# Antibody substitutions at the strand surface of a Roseateles cupin

An exposed patch of β-strands poses a mixed chemical problem. Aliphatic and methionine side chains lie among hydroxyls, backbone groups and charges, and a binder has to cover the former without stripping water from the latter and giving nothing back. Here the patch belongs to a quercetin dioxygenase-like cupin family protein from Roseateles, and the binder is an antibody Fv.

Target sequence: MALTHAKHGQLIDLAPLADGSTDSPSTSLIKTEQLQLIHMVLHAGQRMPQHKVAGELVLQCLAGRVRLQMPGTEQPLAAGQLTVLRAGEPHAVLAEQDSCVLLTLLLPAH

Starting Fv: VH: QVQLVQSGAEVKKPGSSVKVSCKASGGTFSPLAISWVRQAPGQGLEYLGYIAVISSAPRYNQKFKGRVTITADKSTSTAYMELSSLRSEDTAVYYCARDNSGKDMHVSLAYWGQGTMVTVSS VL: DVVMTQSPLSLPVTLGQPASISCRSSQSLLDPVDNNILYWFQQRPGQSPRRLIYKANNRASGVPDRFSGSGSGTDFTLKISRVEAEDVGVYYCMQSLNFPPTFGQGTKLEIK

Here is the predicted structure of the unmutated complex.
């Protein structure tokens, strides 16, 4: 089954994503030449393994609570909070409870 | 490398409960997710659920909702699976299997215990 | 639940010959960044299952290079380039993109 991305100018409704439901799998909401939005579903104890991205990354917790793990530091990110990571900054995300996270990945121009 | 050693075979009567243990050794327990899978004689594999040790958060296959309980004891590096209201169709080998939650986001069942035969008969 | 269908269910093979096992899922196993969340296991007679392939095409540590996985989306294949006597057993595919993880029915590989 191919994922259907939103088009430019099309509204993406975040309210259903922020209700804390983890029944649906993670999905890519839109990918353009300059950015990608991903809705990540994490169940309690699940972790996005340590990785890095070429561009800046916005991590938003829409529901639940996660821990942002970076070299030498670890901090919570609760529903309603966001943070911005520099390009290339290694990070992992551990869900302390069932959580929904919105990722905005900036895609560098070539 | 973390090894998983399970408790011994059990014979149970219908309506009773069984609790199978899965002890982890040779590594760090807290980053593990411990899954439970069963196999009836001559049959395929059926997933029961897992526990993420770091959060003590279990997740269950809805087919077994209300009958299965999965727990972990960090002080003994041991996970447990308890199945209640046993029926003859619950006769199976019960396996624990582990993943390192820092490596995979999804269940991958990287390493398996030796299995525990549970026989349910009158 | 995602249904996993294996074929064949019984696979007699001559030693030294190739073997191929098919696994089809009732829905796509691609995650948001196009990884296939599909795994292959081997269960030798009297033993616990052993993971052979993770994420469709990656051999697990210690697995001989005669084993390979391929496929994407809904259709996947496990290949053994030259079957050896130690390869006798039952092979299972598993998806874990959608909870609960589900297995194929198994393919019993036997030497003719």
């Amino acid at each position: 089954m191919a994922l259907t991305h939103a088009k430019h100018g099309q509204l993406i409704d975040l309210a259903p994503l922020a209700d804390g439901s983890t029944d649906s799998p993670s999905t890519s909401l839109i990918k353009t030449e300059q950015l990608q939005l991903i809705h990540m579903v994490l169940h309690a104890g699940q972790r996005m393994p340590q990785h890095k991205v070429a561009g800046e990354l916005v991590l938003q917790c829409l529901a639940g609570r996660v821990r942002l793990q970076m070299p030498g530091t670890e901090q919570p990110l609760a529903a309603g909070q966001l943070t911005v990571l520099r390009a290339g900054e290694p990070h992992a995300v551990l869900a302390e409870q069932d959580s929904c996270v919105l990722l905005t990945l900036l895609l560098p121009a070539h | 490398q973390v090894q998983l050693v399970q408790s011994g075979a059990e014979v149970k009567k219908p309506g009773s409960s069984v609790k199978v243990s899965c002890k982890a050794s040779g590594g760090t327990f807290s980053p593990l997710a411990i899954s439970w899978v069963r196999q009836a004689p001559g049959q395929g594999l059926e997933y029961l659920g897992y526990i993420a040790v770091i959060s003590s958060a279990p997740r269950y296959n809805q087919k077994f909702k209300g009958r299965v309980t999965i727990t972990a004891d960090k002080s003994t590096s041991t996970a447990y699976m308890e199945l209640s209201s046993l029926r003859s169709e619950d006769t199976a080998v019960y396996y624990c299997a582990r993943d390192n939650s820092g490596k995979d986001m999804h269940v991958s069942l990287a390493y398996w215990g030796q299995g525990t035969m549970v026989t349910v008969s009158s | 639940d995602v249904v996993m269908t294996q074929s064949p269910l019984s696979l007699p093979v001559t030693l030294g010959q190739p073997a191929s096992i098919s696994c089809r899922s009732s829905q796509s196993l691609l995650d948001p960044v196009d990884n296939n969340i599909l795994y292959w296991f081997q269960q030798r007679p009297g033993q616990s299952p052993r993971r052979l392939i993770y994420k469709a095409n990656n051999r697990a540590s210690g697995v001989p290079d005669r084993f390979s996985g391929s496929g994407s989306g809904t259709d996947f294949t496990l290949k053994i380039s030259r079957v050896e006597a130690e390869d006798v057993g039952v092979y299972y595919c598993m998806q874990s993109l959608n909870f609960p993880p589900t297995f194929g029915q198994g393919t019993k590989l036997e030497i003719k």

All structures and shifts in binding described here are computed, and none has been checked by measurement. Numbering is sequential along each chain rather than by an antibody scheme. Binder residues are labelled heavy or light, and each design is compared with the parent sequence, the best one up to that point.

## Design 1: heavy Lys103 to Trp

The predicted interaction between the target and the heavy Lys103 to Trp variant suffers. In the parent sequence, this CDR-H3 lysine only grazes target Pro49, and with tryptophan the Fv cannot be placed reliably. An indole can stack well on proline, but this spot may not accommodate a rigid ring in place of a flexible, charged chain. Lysine stays.

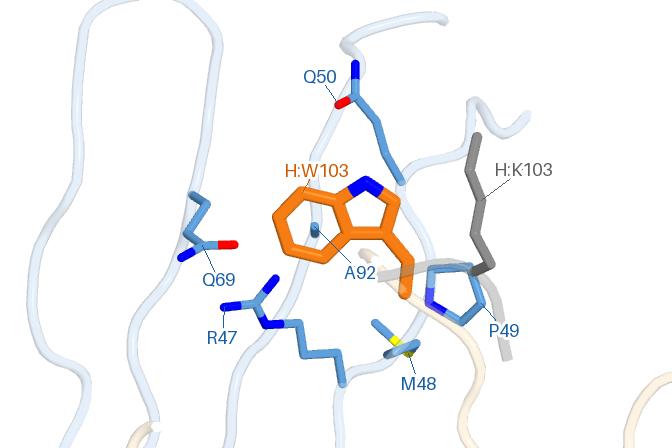
Heavy Lys103 to Trp near target Arg47, Met48 and Pro49, with the old side chain gray, the new one orange and target residues blue. The close-ups each come from a single predicted structure, whose polar contacts are dashed; the discussion ignores those that don't recur across predictions.

## Design 2: light Leu30 to Glu

With light Leu30 to Glu in place, the binder is predicted to underperform the parent sequence by a wide margin. The leucine has no persistent target contact, yet the variant has no well-defined binding mode. Direct contacts cannot explain this, though the leucine may support the shape of CDR-L1 in a way a carboxylate cannot. The substitution is dropped.

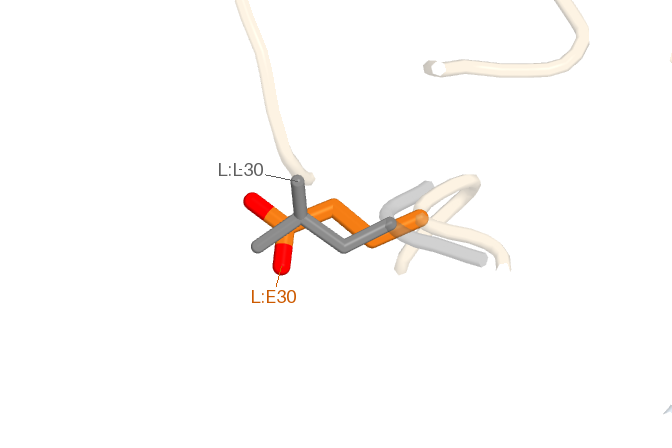
Light Leu30 to Glu, with no target residue near enough to draw.

## Design 3: heavy Ser55 to Tyr

The computed verdict on heavy Ser55 to Tyr is a large setback. The CDR-H2 serine brushes target Ala44, Gly45 and Glu96, whereas the tyrosine variant gives no trustworthy complex to inspect. In this background the much larger side chain seems hard to seat, and the parent sequence is unchanged.

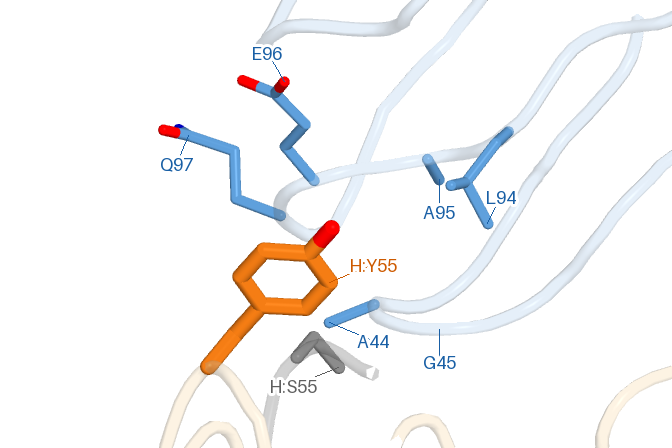
Heavy Ser55 to Tyr beside target Ala44, Gly45, Leu94 and Glu96.

## Design 4: light Val33 to Phe

On a first look, light Val33 to Phe seems to help predicted binding. The CDR-L1 valine hardly reaches target Ile38, while phenylalanine rests against both Ile38 and Met40. The likely gain is burial of nonpolar surface, since the ring spans a gap that a short, branched side chain leaves open. This substitution is carried forward.

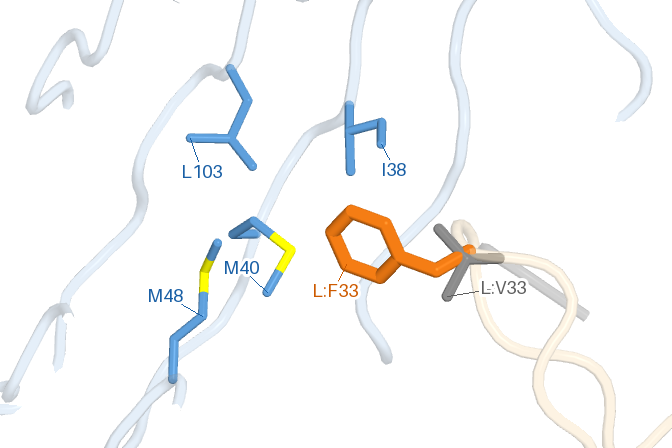
Light Val33 to Phe with target Ile38, Met40, Met48 and Leu103.

## Design 5: heavy Ser55 to Tyr, alongside light Phe33

Next to the parent sequence, which now carries light Phe33, the heavy Ser55 to Tyr variant is predicted to bind better. Where serine skims target Ala44 and Gly45, tyrosine lies against Gly45, Leu94 and Glu96. Heavy Met105 also gains packing with target Gln46, and light Phe33 with target Met48.

The same substitution is very costly in design 3, and the two backgrounds differ only at light position 33. Perhaps the phenylalanine steadies the Fv in an orientation that lets the tyrosine fit. Heavy Tyr55 joins the parent sequence.

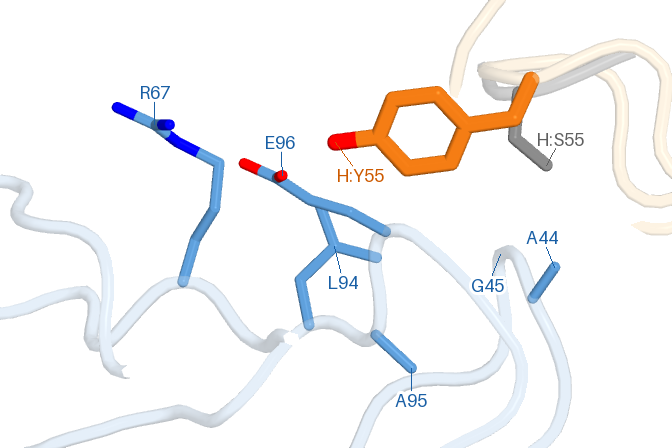
Heavy Ser55 to Tyr with target Gly45, Arg67, Leu94, Ala95 and Glu96.

## Design 6: heavy Thr28 to Asn

What heavy Thr28 to Asn does to modelled binding is improve it. Neither residue at this CDR-H1 position holds a contact with the target, so the interface offers no explanation, although an effect on loop conformation is possible. The asparagine is kept.

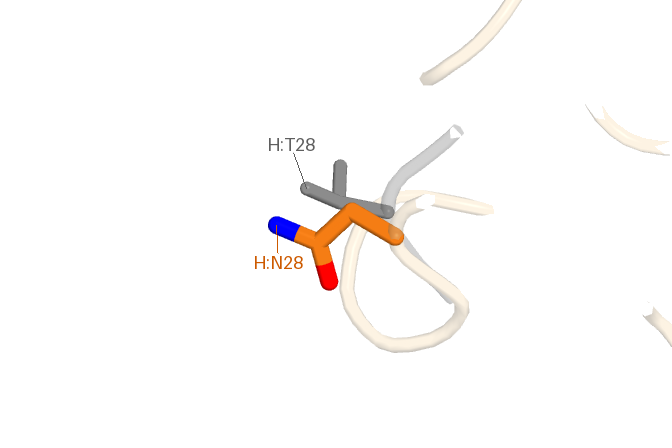
Heavy Thr28 to Asn, with no target residue within drawing distance.

## Design 7: light Asn98 to Asp

The computed interaction between the target and the light Asn98 to Asp variant suffers badly. Both residues at this CDR-L3 position make only glancing contact with target Pro25, but the Fv shifts on the target. The two side chains are nearly the same shape, which points to the new negative charge or the lost amide donor. Asparagine remains.

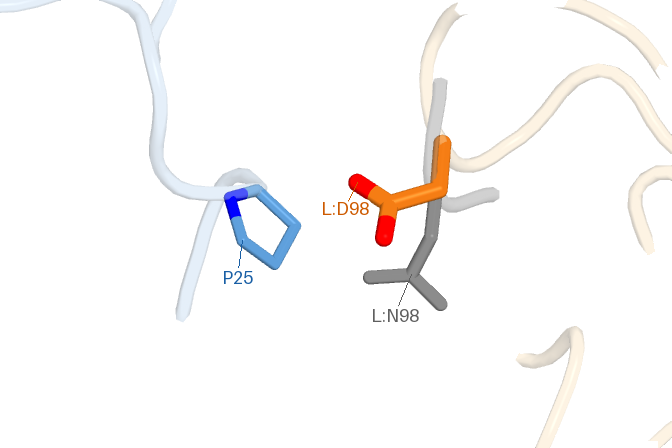
Light Asn98 to Asp next to target Pro25.

## Design 8: light Asn98 to His

With light Asn98 to His in place, the binder is expected to match the parent sequence. Histidine grazes target Pro25 just as asparagine does, and neighbouring light Leu97 now settles against that proline, for no net gain. Histidine is mostly neutral and can donate a hydrogen bond, which fits either reading of the aspartate result. It is not adopted.

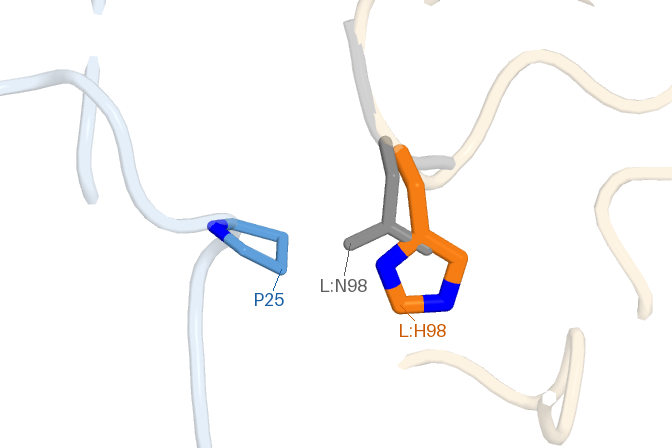
Light Asn98 to His next to target Pro25.

## Design 9: light Pro32 to Ala

Light Pro32 to Ala amounts to a neutral change in predicted binding. The proline sits against target Ser26, Thr27, Ser28 and Ile38, with a backbone hydrogen bond to Gln36. Alanine keeps the first three contacts and gives up the other two. A small side chain close to this strand therefore seems sufficient, even without the ring. The parent sequence retains proline.

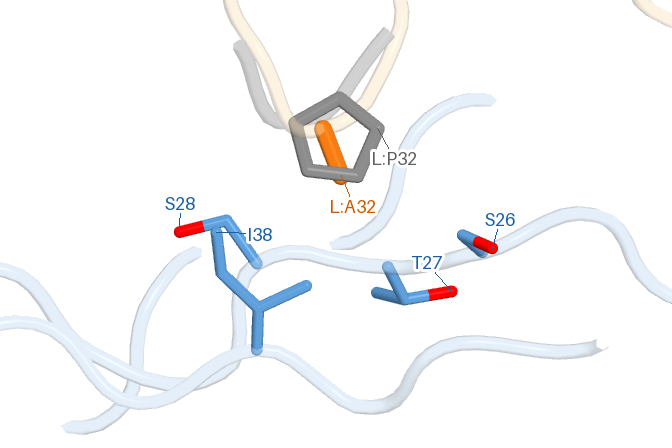
Light Pro32 to Ala against target Ser26, Thr27, Ser28 and Ile38.

## Design 10: heavy Arg59 to Gln and heavy Lys103 to Trp

At a glance, pairing heavy Arg59 to Gln with heavy Lys103 to Trp seems to hurt predicted binding severely. In the parent sequence, the arginine lies against target His43 and hydrogen bonds to it, while the lysine just reaches target Pro49. The double variant has no dependable placement, and this design alone cannot divide the cost between the substitutions. Neither is kept.

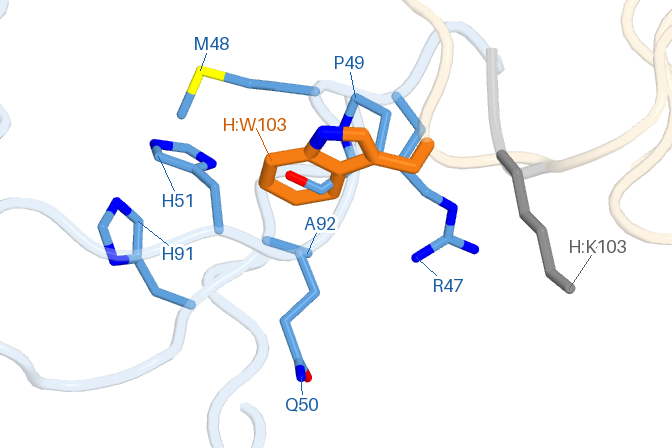
Heavy Lys103 to Trp near target Arg47, Met48 and Pro49, with the variant laid onto the earlier design's pose.

## Design 11: light Pro32 to His

Next to the parent sequence, the light Pro32 to His variant is predicted to bind far worse. Proline fits closely against target Ser26 through Ser28 and Ile38, and with histidine no convincing complex forms in the model. Because alanine is tolerated, the bulk or polarity of the imidazole is a likelier cause than loss of the proline ring. Proline stays.

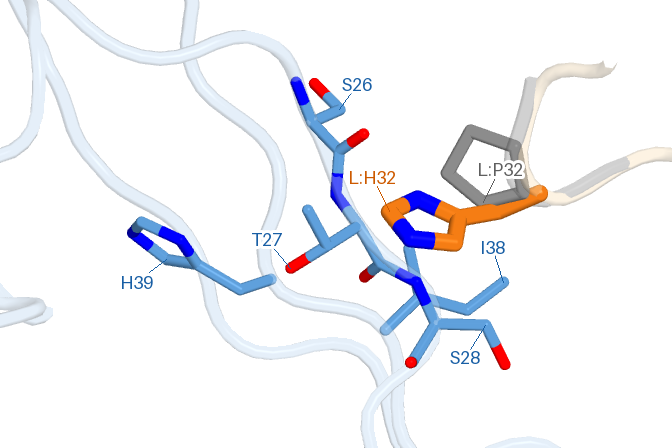
Light Pro32 to His, overlaid on the earlier design's pose, with target Ser26, Thr27, Ser28 and Ile38.

## Design 12: heavy Lys103 to Arg and heavy Met105 to Glu

The effect of heavy Lys103 to Arg with heavy Met105 to Glu is to reduce computed binding sharply. The lysine is marginal to target Pro49, but the methionine nestles against target Met40 and Met48 and makes a backbone hydrogen bond to Gln46. The variant's position on the target is unresolved.

Lysine to arginine preserves charge, whereas a carboxylate among methionines would shed water without finding a partner. The glutamate is thus the stronger suspect, though it is not tested alone. Both substitutions are dropped.

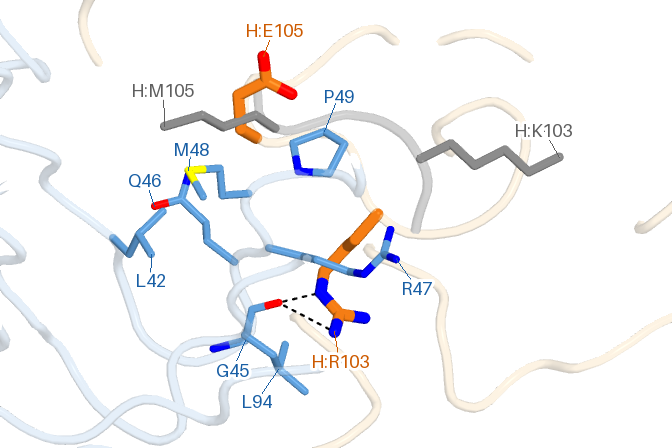
Heavy Met105 to Glu and heavy Lys103 to Arg with target Leu42, Gln46, Arg47, Met48 and Pro49.

## Design 13: heavy Arg59 to Gln

The modelled interaction suffers greatly with heavy Arg59 to Gln alone. Arginine supplies both packing and a hydrogen bond at target His43, and the glutamine variant cannot be positioned with confidence. Glutamine can also donate hydrogen bonds, so the reach, charge or flat face of the guanidinium probably matters. This substitution could by itself account for the loss in design 10. Arginine is retained.

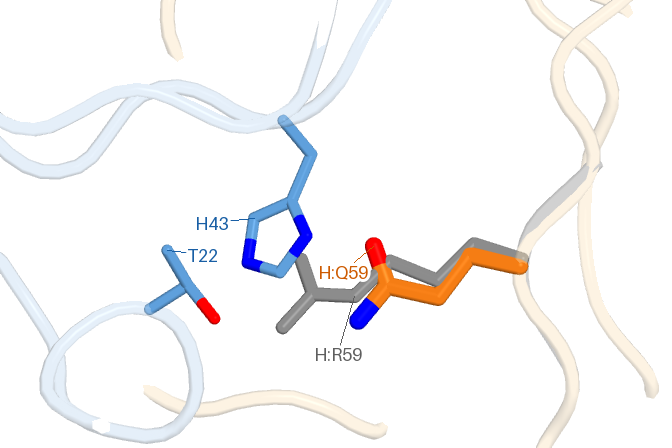
Heavy Arg59 to Gln near target Thr22 and His43, with the variant superimposed on the earlier design's pose.

## Design 14: heavy Pro31 to Asp and heavy Ala33 to Ile

With heavy Pro31 to Asp and heavy Ala33 to Ile in place, the binder is predicted to outbind the parent sequence. Neither original CDR-H1 residue engages the target consistently. Now the aspartate forms a salt bridge with target Arg47, and the isoleucine lightly touches Gly45. Elsewhere, heavy Arg59 gains a salt bridge with target Asp23, heavy Met105 leans on target Arg47, and light Gln27 hydrogen bonds to the backbone of target Met1.

Charge pairing is an attractive explanation, but the two substitutions arrive together and neither can be credited alone. Both are carried forward.

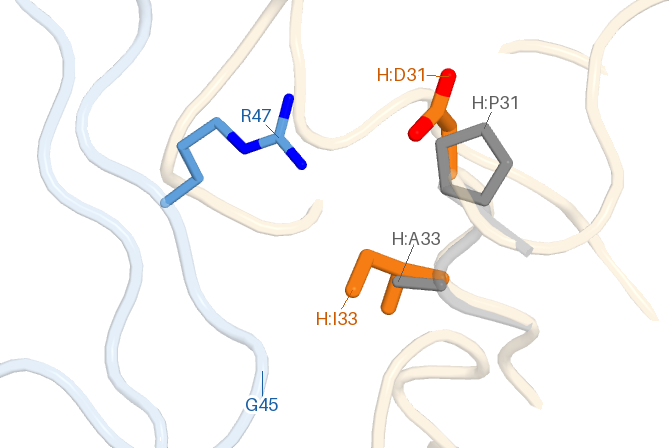
Heavy Pro31 to Asp and heavy Ala33 to Ile with target Gly45 and Arg47.

## Design 15: heavy Ala52 to His and heavy Arg59 to His

The prediction for heavy Ala52 to His with heavy Arg59 to His is a major setback. Heavy His52 keeps the alanine's contact with target Gly45, adds a hydrogen bond to that backbone and reaches Gln46. Heavy His59 still rests on target His43, but lacks the arginine's hydrogen bond to it and the salt bridge with Asp23.

Those losses plausibly outweigh the new contacts, in line with design 13, although crowding at heavy position 52 may contribute. The parent sequence stands.

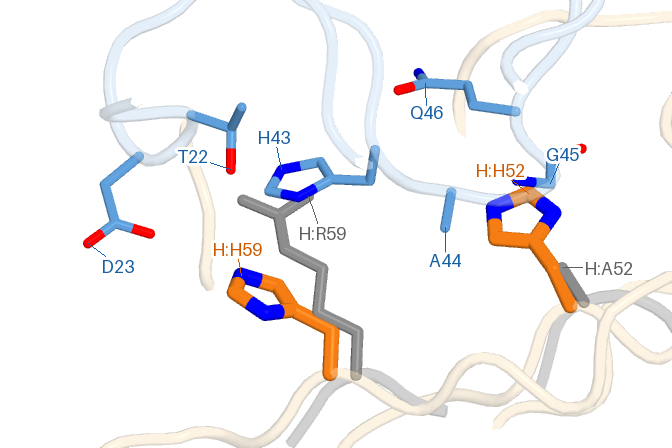
Heavy Ala52 to His and heavy Arg59 to His with target Asp23, His43, Gly45 and Gln46.

## Design 16: light Pro32 to Arg

A quick reading of light Pro32 to Arg is that it badly hurts expected binding. The proline's snug fit on target Ser26, Thr27, Ser28 and Ile38 gives way to a complex too uncertain to interpret. Taken with alanine and histidine, this suggests that the position has little room for a large polar side chain. Proline is kept.

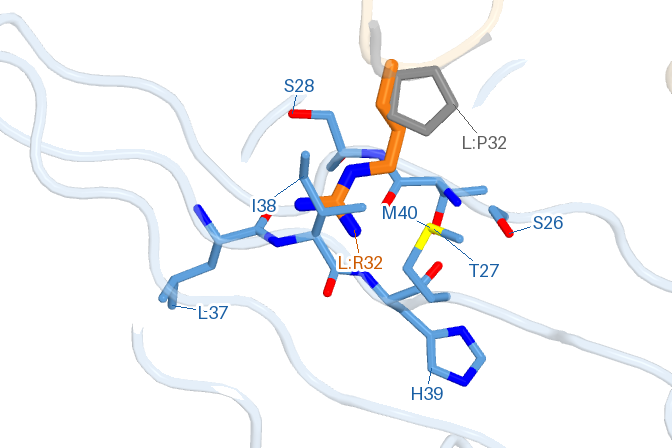
Light Pro32 to Arg, laid onto the earlier design's pose, with target Ser26, Thr27, Ser28, Ile38 and Met40.

## The final sequence and what the target favors

The best overall is design 14, which is predicted to bind far better than the start and has a confidently modelled interface. It carries heavy Thr28 to Asn, Pro31 to Asp, Ala33 to Ile and Ser55 to Tyr, together with light Val33 to Phe.

Final Fv: VH: QVQLVQSGAEVKKPGSSVKVSCKASGGNFSDLIISWVRQAPGQGLEYLGYIAVIYSAPRYNQKFKGRVTITADKSTSTAYMELSSLRSEDTAVYYCARDNSGKDMHVSLAYWGQGTMVTVSS VL: DVVMTQSPLSLPVTLGQPASISCRSSQSLLDPFDNNILYWFQQRPGQSPRRLIYKANNRASGVPDRFSGSGSGTDFTLKISRVEAEDVGVYYCMQSLNFPPTFGQGTKLEIK

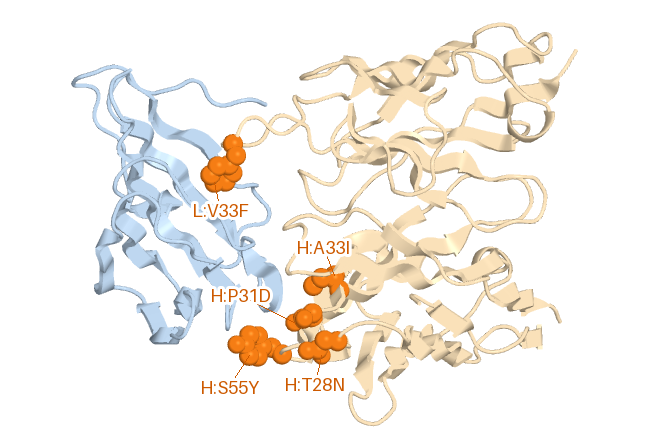
The whole final complex, with the target pale blue, the binder pale orange and side chains that differ from the start as orange spheres.

The predictions favor a nonpolar centre, with flexible heavy Met105 against target Met40, Leu42 and Met48, and aromatic light Phe33 over target Ile38, Met40 and Leu103. Heavy Ile54 and Tyr55 extend the packing onto target Leu94, though the tyrosine helps only once light Phe33 is present. Where the chains approach closely, the favored residues are small: proline or alanine at light position 32 and, on weaker evidence, the alanines at heavy positions 52 and 57, facing target Gly45 and Ala44.

Around that centre, they favor complementary charges. Heavy Arg59, reaching target His43 and Asp23, has the firmest support, while heavy Asp31, opposite target Arg47, is tested only together with heavy Ile33.

They disfavor large polar residues at light position 32, shorter replacements for heavy Arg59, tryptophan at heavy position 103, and carboxylates at light positions 30 and 98 and probably heavy position 105. They also favor light Leu30 and heavy Asn28, neither of which holds a target contact, so loop residues outside the interface should not be assumed free to vary.